Mutating an antibody Fv against an RNA polymerase alpha domain

The starting design was an antibody Fv, modelled against a helical face of the C-terminal domain of the RNA polymerase alpha chain from bacterium A37T11. No experimental measurements were involved: the structures and the effects on binding were all computed.

Target sequence: MEYTEDFLHQPFKELGFSKEFCAVTEHLGYFTLADLLKQTPEYLSTLPGFDRRLKLEYISYLQQKGVSHYLD

Starting Fv: VH: EVQLQQSGAELVRPGALVKLSCKASGFSLTDYDIHWVKQRPEQGLEWIGWIRPELGSTIYDPRFRGKASITADTSSNTAYLQLSSLTSEDAAVYYCATDDVEDDIAFAYWGQGTTLTVSA VL: DIQMTQSPSSLFASLGGKVTITCKASQDINDELAWFQHKPGKGPRLLIHYATTLAPGIPSRFSGSGSGRDYSFSISNLEPEDIATYYCLQYYNLFTFGGGTKLEIK

Folding the sequences together gives this model.
């Protein structure tokens, strides 16, 4: 499913994510929220460096933007 | 010594607003996340939400969206829970607790609780 | 939305005995489960995190086990100070407490 919200296709740095979040996700090959949403939260939790601290930052942003239902 | 000291008991009227505080000592809120938890008699513990004080980022349980607002002031090392439009259902003991996400230890330290009573 | 079913809701035991409490998650939670002791007038106390790891200062008569969806918590050599309500918590996807188990010692 293609996500239509423009911010889901913007680089993390432009959205105000922490430096650690940007560094870890971009090292893993994820550059936008749409990239992360292609993966389940379970799978993301297995990736090196994507720990619970980054997972909570991710979920918090999606909830703030009213799109956390995309994690279902 | 890590400690969370919560504000004293509150007696409020229905429809009012209250702001509860949770002051950290022995550590900096820039290093820990904070949870708020509700405990009603006979109903156990309910997670309200979470804040990362360094960033101001929050997550709420859907049942508390529009009821609860969580903030933090890192300069005073204090987290806050604001409850609006109070009803008898909001009468409870409210706890704050730490989340040490670096060591992956959720709810490692808890405050002593704040009792909120809502008068008729 | 992960649901936690804790059993039993209450139990009685004898001093020096052993009790076991269970929590079942609605999905696999990858051992991200904690156990707490709660006494009236105090904040809850963390006993076990990551299903089996004792928190600092917690005596070894407390133990946790399980994996996947099914987790257990035991107290051996029961002491009077163990009278409390015990809760599990999953922290794999957001946070959900179990319903609690009230322990009474006779």

HC and LC mark the binder's heavy and light chains, each numbered sequentially. In CDR-H3, HC D99 and D104 formed salt bridges with target R52, while HC E102 paired with target R53 and HC V101 packed against it. In CDR-H2, HC R52 hydrogen-bonded to the target R53 backbone and paired with target E57. HC W50 and I59 covered target L56 and S60, the latter also reaching target I59, and the backbones of HC T58 and Y60 bonded to target S60 and Q63. In CDR-L3, LC Y91, Y92, L94 and F95 lay against target R52, E42, I59 and L56, respectively.

Each step was compared with the parent sequence, the best design up to that point.

1. Introducing HC I59S, HC E102Q and LC E32Y sharply lowered the predicted affinity. No reliable pose emerged, so new contacts could not be read. Serine is too small to replace isoleucine across target L56, I59 and S60, and glutamine lacks the charge that paired with target R53; either might have mattered. LC E32 had only grazed target R52.

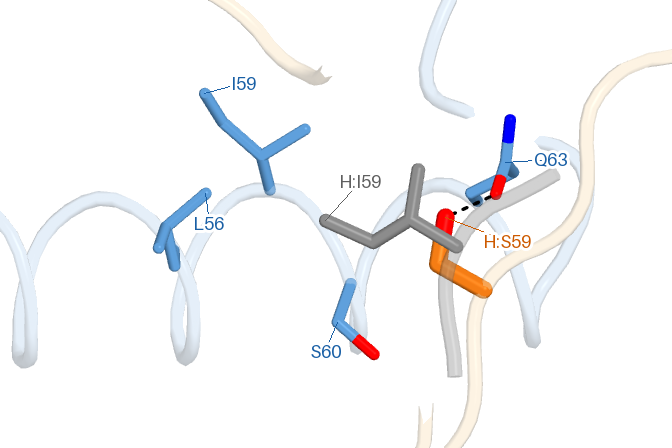
HC I59S near target L56, I59, S60 and Q63, with the old side chain gray, the new one orange and target residues blue. In every panel, a dashed line is a polar contact in that particular model; some don't hold up in repeat predictions, and the text doesn't count them.

2. In this binder, HC L55M, HC D104P and LC L94N greatly reduced predicted binding. The Fv again could not be placed with confidence. Proline removed a carboxylate partner of target R52 and may have constrained CDR-H3, while asparagine replaced a leucine that had packed on target I59. HC L55 had been marginal, brushing target E57.

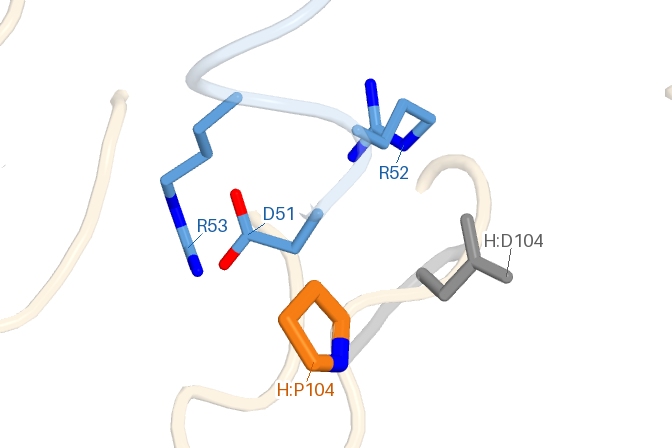
HC D104P with target D51, R52 and R53.

3. With HC R52K, HC D99N and LC Y92S, the computed verdict was severe impairment. The pose was too uncertain to interpret. At stake were the HC R52 contacts with target R53 and E57, the HC D99 salt bridge to target R52, and the tyrosine's packing on target E42; their shares could not be separated.

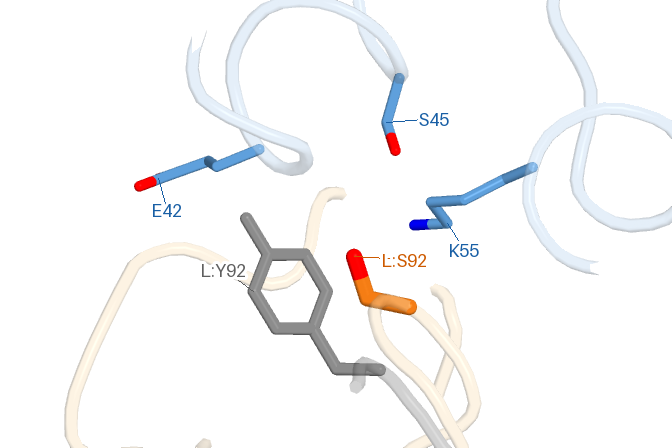
LC Y92S with target E42, S45 and K55.

4. Our calculations indicated that LC E32D and LC Y92E favored complex formation. LC E92 kept the tyrosine's packing on target E42 and backbone hydrogen bond to target K55, and added a salt bridge to that lysine. The shorter LC D32 lost its faint touch on target R52. The new charge pair was the likeliest explanation, and both mutations entered the parent sequence.

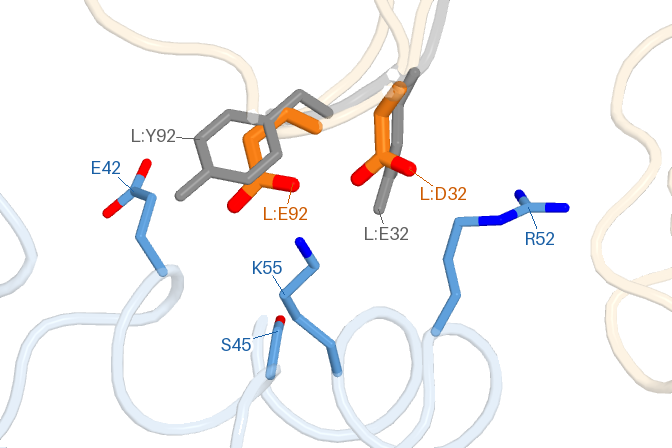
LC Y92E and E32D with target E42, S45, R52 and K55.

5. The combination of HC L55H, D100Y and A106L was predicted to be strongly unfavorable for binding. Neither HC H55 nor Y100 held a steady contact, whereas HC L106 packed on target R52, which the alanine had only brushed. The contacts did not explain the loss, though removing an acid near that arginine or crowding CDR-H3 may have contributed.

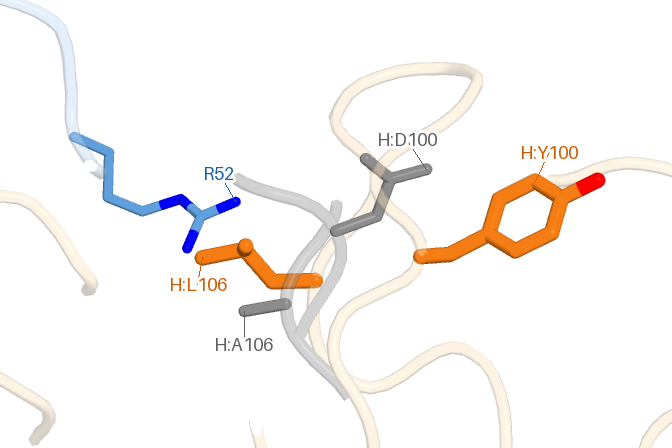
HC A106L and D100Y beside target R52.

6. HC R52K and LC Y91I, placed in the parent sequence, shifted predicted binding unfavorably. The lysine failed to keep the hydrogen bond to the target R53 backbone, and the isoleucine only skimmed target R52 and K55. The salt bridge from LC E92 to target K55 also disappeared, so part of the cost may have been indirect.

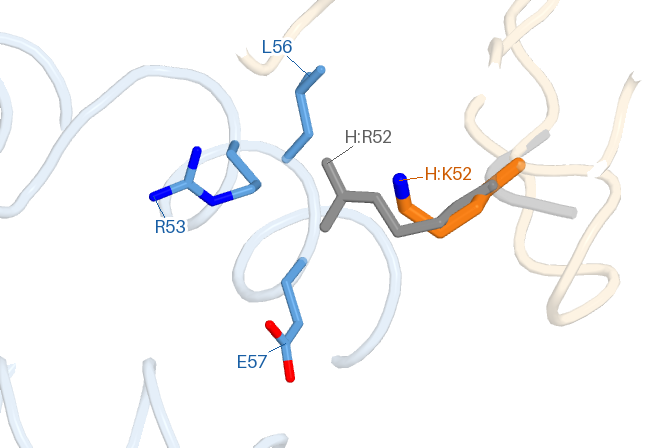
HC R52K with target R53, L56 and E57.

7. Introducing LC A55Q and LC Y91E lowered the predicted affinity. LC position 55, in CDR-L2, stayed clear of the target. LC E91 traded the tyrosine's light contact with target R52 for an equally light one with target K55, forming a salt bridge with neither. HC D104 gained a backbone hydrogen bond to target R52, but the glutamate perhaps paid for sitting unpaired at the interface.

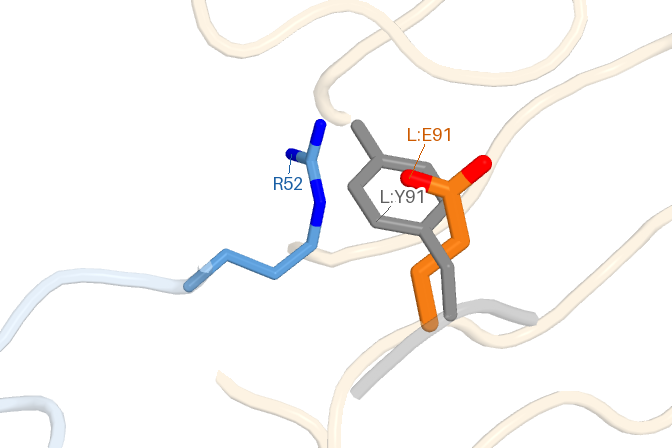
LC Y91E beside target R52.

8. HC R52W, LC N93M and LC L94F greatly reduced modelled binding. The tryptophan packed on target R53 and E57 in place of the arginine's hydrogen bond. LC M93 reached target P41, I59 and L71, where asparagine had made only glancing contacts, and LC F94 kept the packing on target I59. HC D33 even gained a salt bridge to target R53. These contacts left the result unexplained; added packing was no guarantee of a better design.

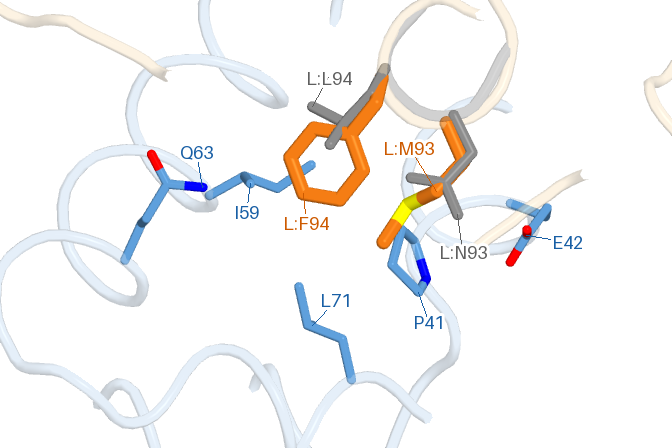
LC N93M and L94F with target P41, E42, I59, Q63 and L71.

9. For HC D99Y with LC N93G, the prediction was a large impairment. The tyrosine packed and hydrogen-bonded against target R52 but could not supply the aspartate's charge, and the glycine gave up weak contacts with target E42 and I59. Target R52 picked up a salt bridge from LC D32 and a backbone hydrogen bond from LC Y91, apparently poor compensation. HC R52 also came close to the like-charged target R53.

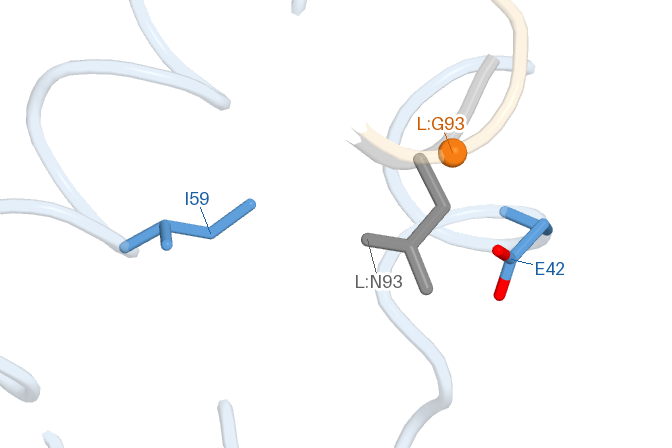
LC N93G with target E42 and I59.

10. Our calculations indicated that HC L55F, T58L and I59S strongly disfavored complex formation. The pose shifted: HC F55 met target S18, and the backbone bond from HC position 58 moved from target S60 to Q64. HC S59 hydrogen-bonded to target S60 and Q63 instead of packing on the helix, and LC Q27 lost a hydrogen bond to target E42. New polar contacts seemed a weak substitute for the isoleucine's nonpolar cover.

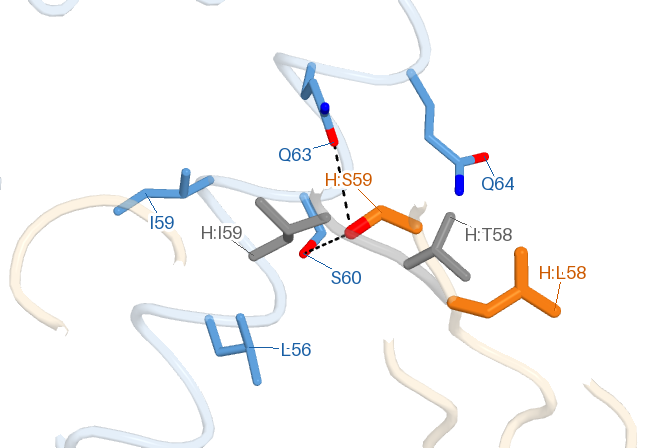
HC I59S and T58L with target L56, I59, S60, Q63 and Q64.

11. HC S57Y with HC D100G was computed to be highly unfavorable for binding. The serine had just touched target S60; the tyrosine packed on target E57, while the glycine lost a faint contact with target R52. Further losses included the HC T58 backbone bond to target S60, HC V101 packing on target R53 and the LC E92 salt bridge to target K55. A bulky ring or a looser CDR-H3 could have unsettled the fit.

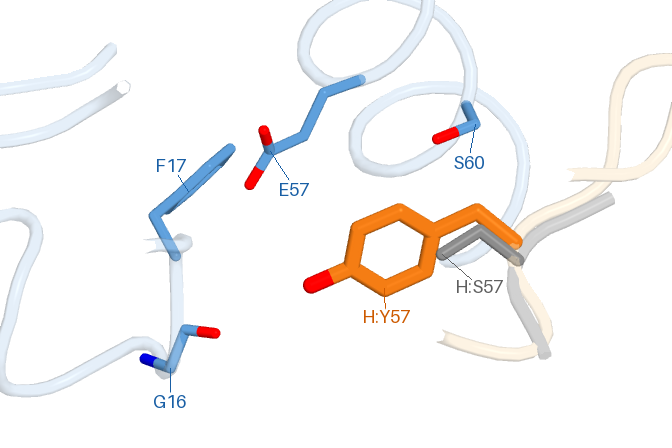
HC S57Y with target G16, F17, E57 and S60.

12. LC D32E, E92Q and N93L, placed in the parent sequence, shifted predicted binding favorably. The salt bridge to target K55 passed from LC position 92 to the restored LC E32, which reached where aspartate had not. LC Q92 kept the packing on target E42 and backbone bond to target K55, added a hydrogen bond to target S45, and probably eased repulsion from target E42. LC L93 packed on the nonpolar ring of target P41. All three were carried forward, despite HC R52 approaching target R53.

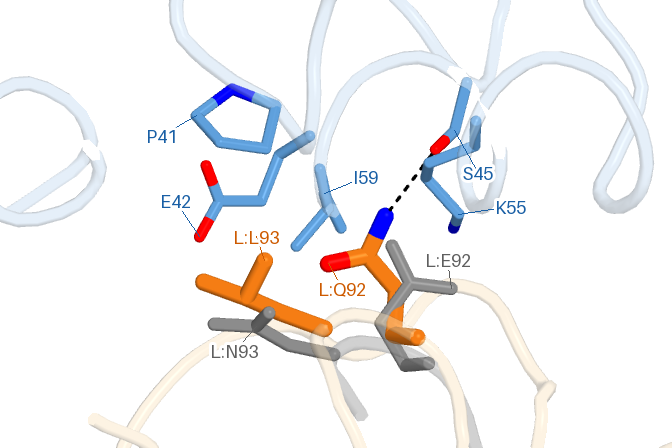
LC E92Q and N93L with target P41, E42, S45, K55 and I59.

13. Introducing HC S57Q and LC D28R raised the predicted affinity. In CDR-L1, an aspartate that had grazed the like-charged target E42 became an arginine forming a salt bridge with it. This looked like the main gain, since HC Q57 only brushed target E57 and S60, but neither mutation was tested alone. Both joined the parent sequence, although LC L94 loosened from target I59.

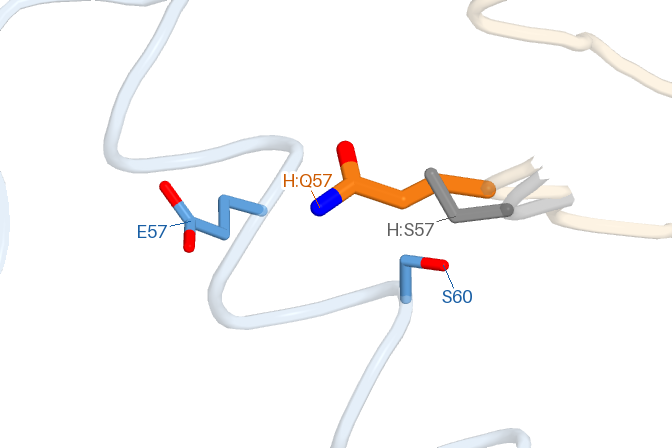
HC S57Q with target E57 and S60.

14. In this binder, HC D99L and LC F95T greatly reduced predicted binding. Neither new side chain held a contact, so the HC D99 salt bridge to target R52 and the aromatic packing on target L56 vanished together. A new hydrogen bond from LC Q92 to the target P41 backbone evidently did not make up for them.

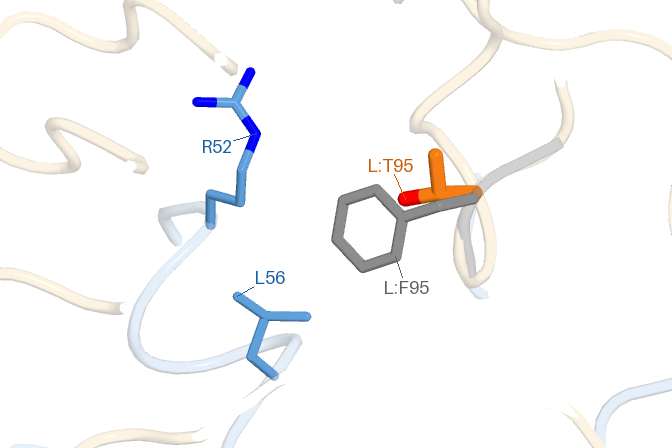
LC F95T with target R52 and L56.

15. With HC R52M, HC I59G and LC Y91A, the computed verdict was heavy impairment. Methionine packed on target R53, L56 and E57 but lost the hydrogen bond. Glycine abandoned target L56, I59 and S60, and alanine lost the tyrosine's packing on target R52. HC D33, LC L94 and LC F95 gained contacts, yet the two truncations probably left the interface poorly filled.

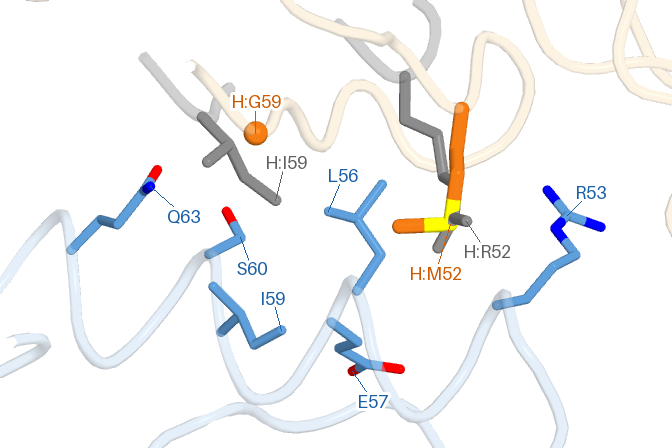
HC R52M and I59G with target R53, L56, E57, I59, S60 and Q63.

16. Our calculations indicated that HC R52K and LC L94I were roughly neutral toward complex formation. The lysine lost the backbone hydrogen bond and merely grazed target R53, while LC I94 firmed up the contact with target I59 and HC V101 packed on target R52. Either the effects cancelled or that bond mattered little. The parent sequence stayed unchanged.

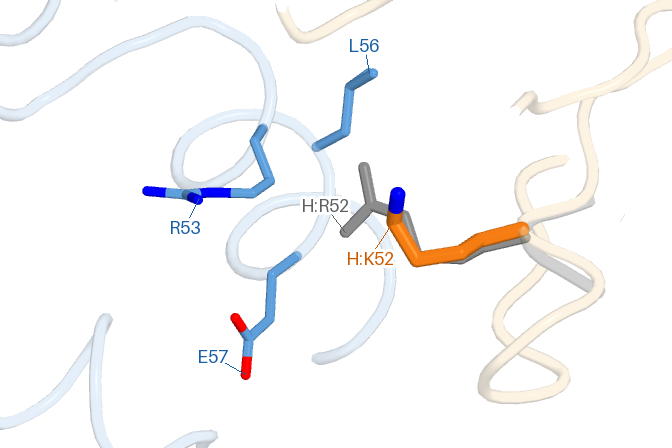
HC R52K with target R53, L56 and E57.

The best design came from step 13. It carried HC S57Q and LC D28R, Y92Q and N93L, had a confidently modelled interface, and was predicted to bind far better than the start.

Final Fv: VH: EVQLQQSGAELVRPGALVKLSCKASGFSLTDYDIHWVKQRPEQGLEWIGWIRPELGQTIYDPRFRGKASITADTSSNTAYLQLSSLTSEDAAVYYCATDDVEDDIAFAYWGQGTTLTVSA VL: DIQMTQSPSSLFASLGGKVTITCKASQRINDELAWFQHKPGKGPRLLIHYATTLAPGIPSRFSGSGSGRDYSFSISNLEPEDIATYYCLQYQLLFTFGGGTKLEIK

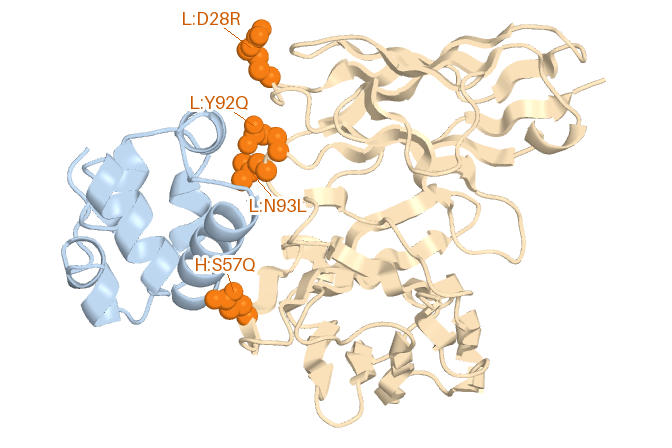
The final complex, with the target pale blue, the binder pale orange and side chains that differ from the start as orange spheres.

Against this target, the predictions favored matched charges around a nonpolar center, with the caveat that mutations were always tested in groups. Target R52 suited the acids HC D99 and D104, with the ring of LC Y91 alongside. Target K55 suited an acid within reach, such as LC E32, and target E42 a base at LC position 28. Target L56 and I59 called for substantial hydrophobic side chains, supplied by HC W50, HC I59 and LC F95, next to the backbone bonds from HC T58 and Y60 to target S60 and Q63. Glutamine at LC position 92 and leucine at 93 fitted target S45 and P41. The predictions argued against removing the acids around target R52, shrinking HC I59 or LC F95, or replacing LC Y91. At HC position 52, arginine remained the safest choice, with lysine tolerated in one combination and tryptophan or methionine appearing only in much poorer designs.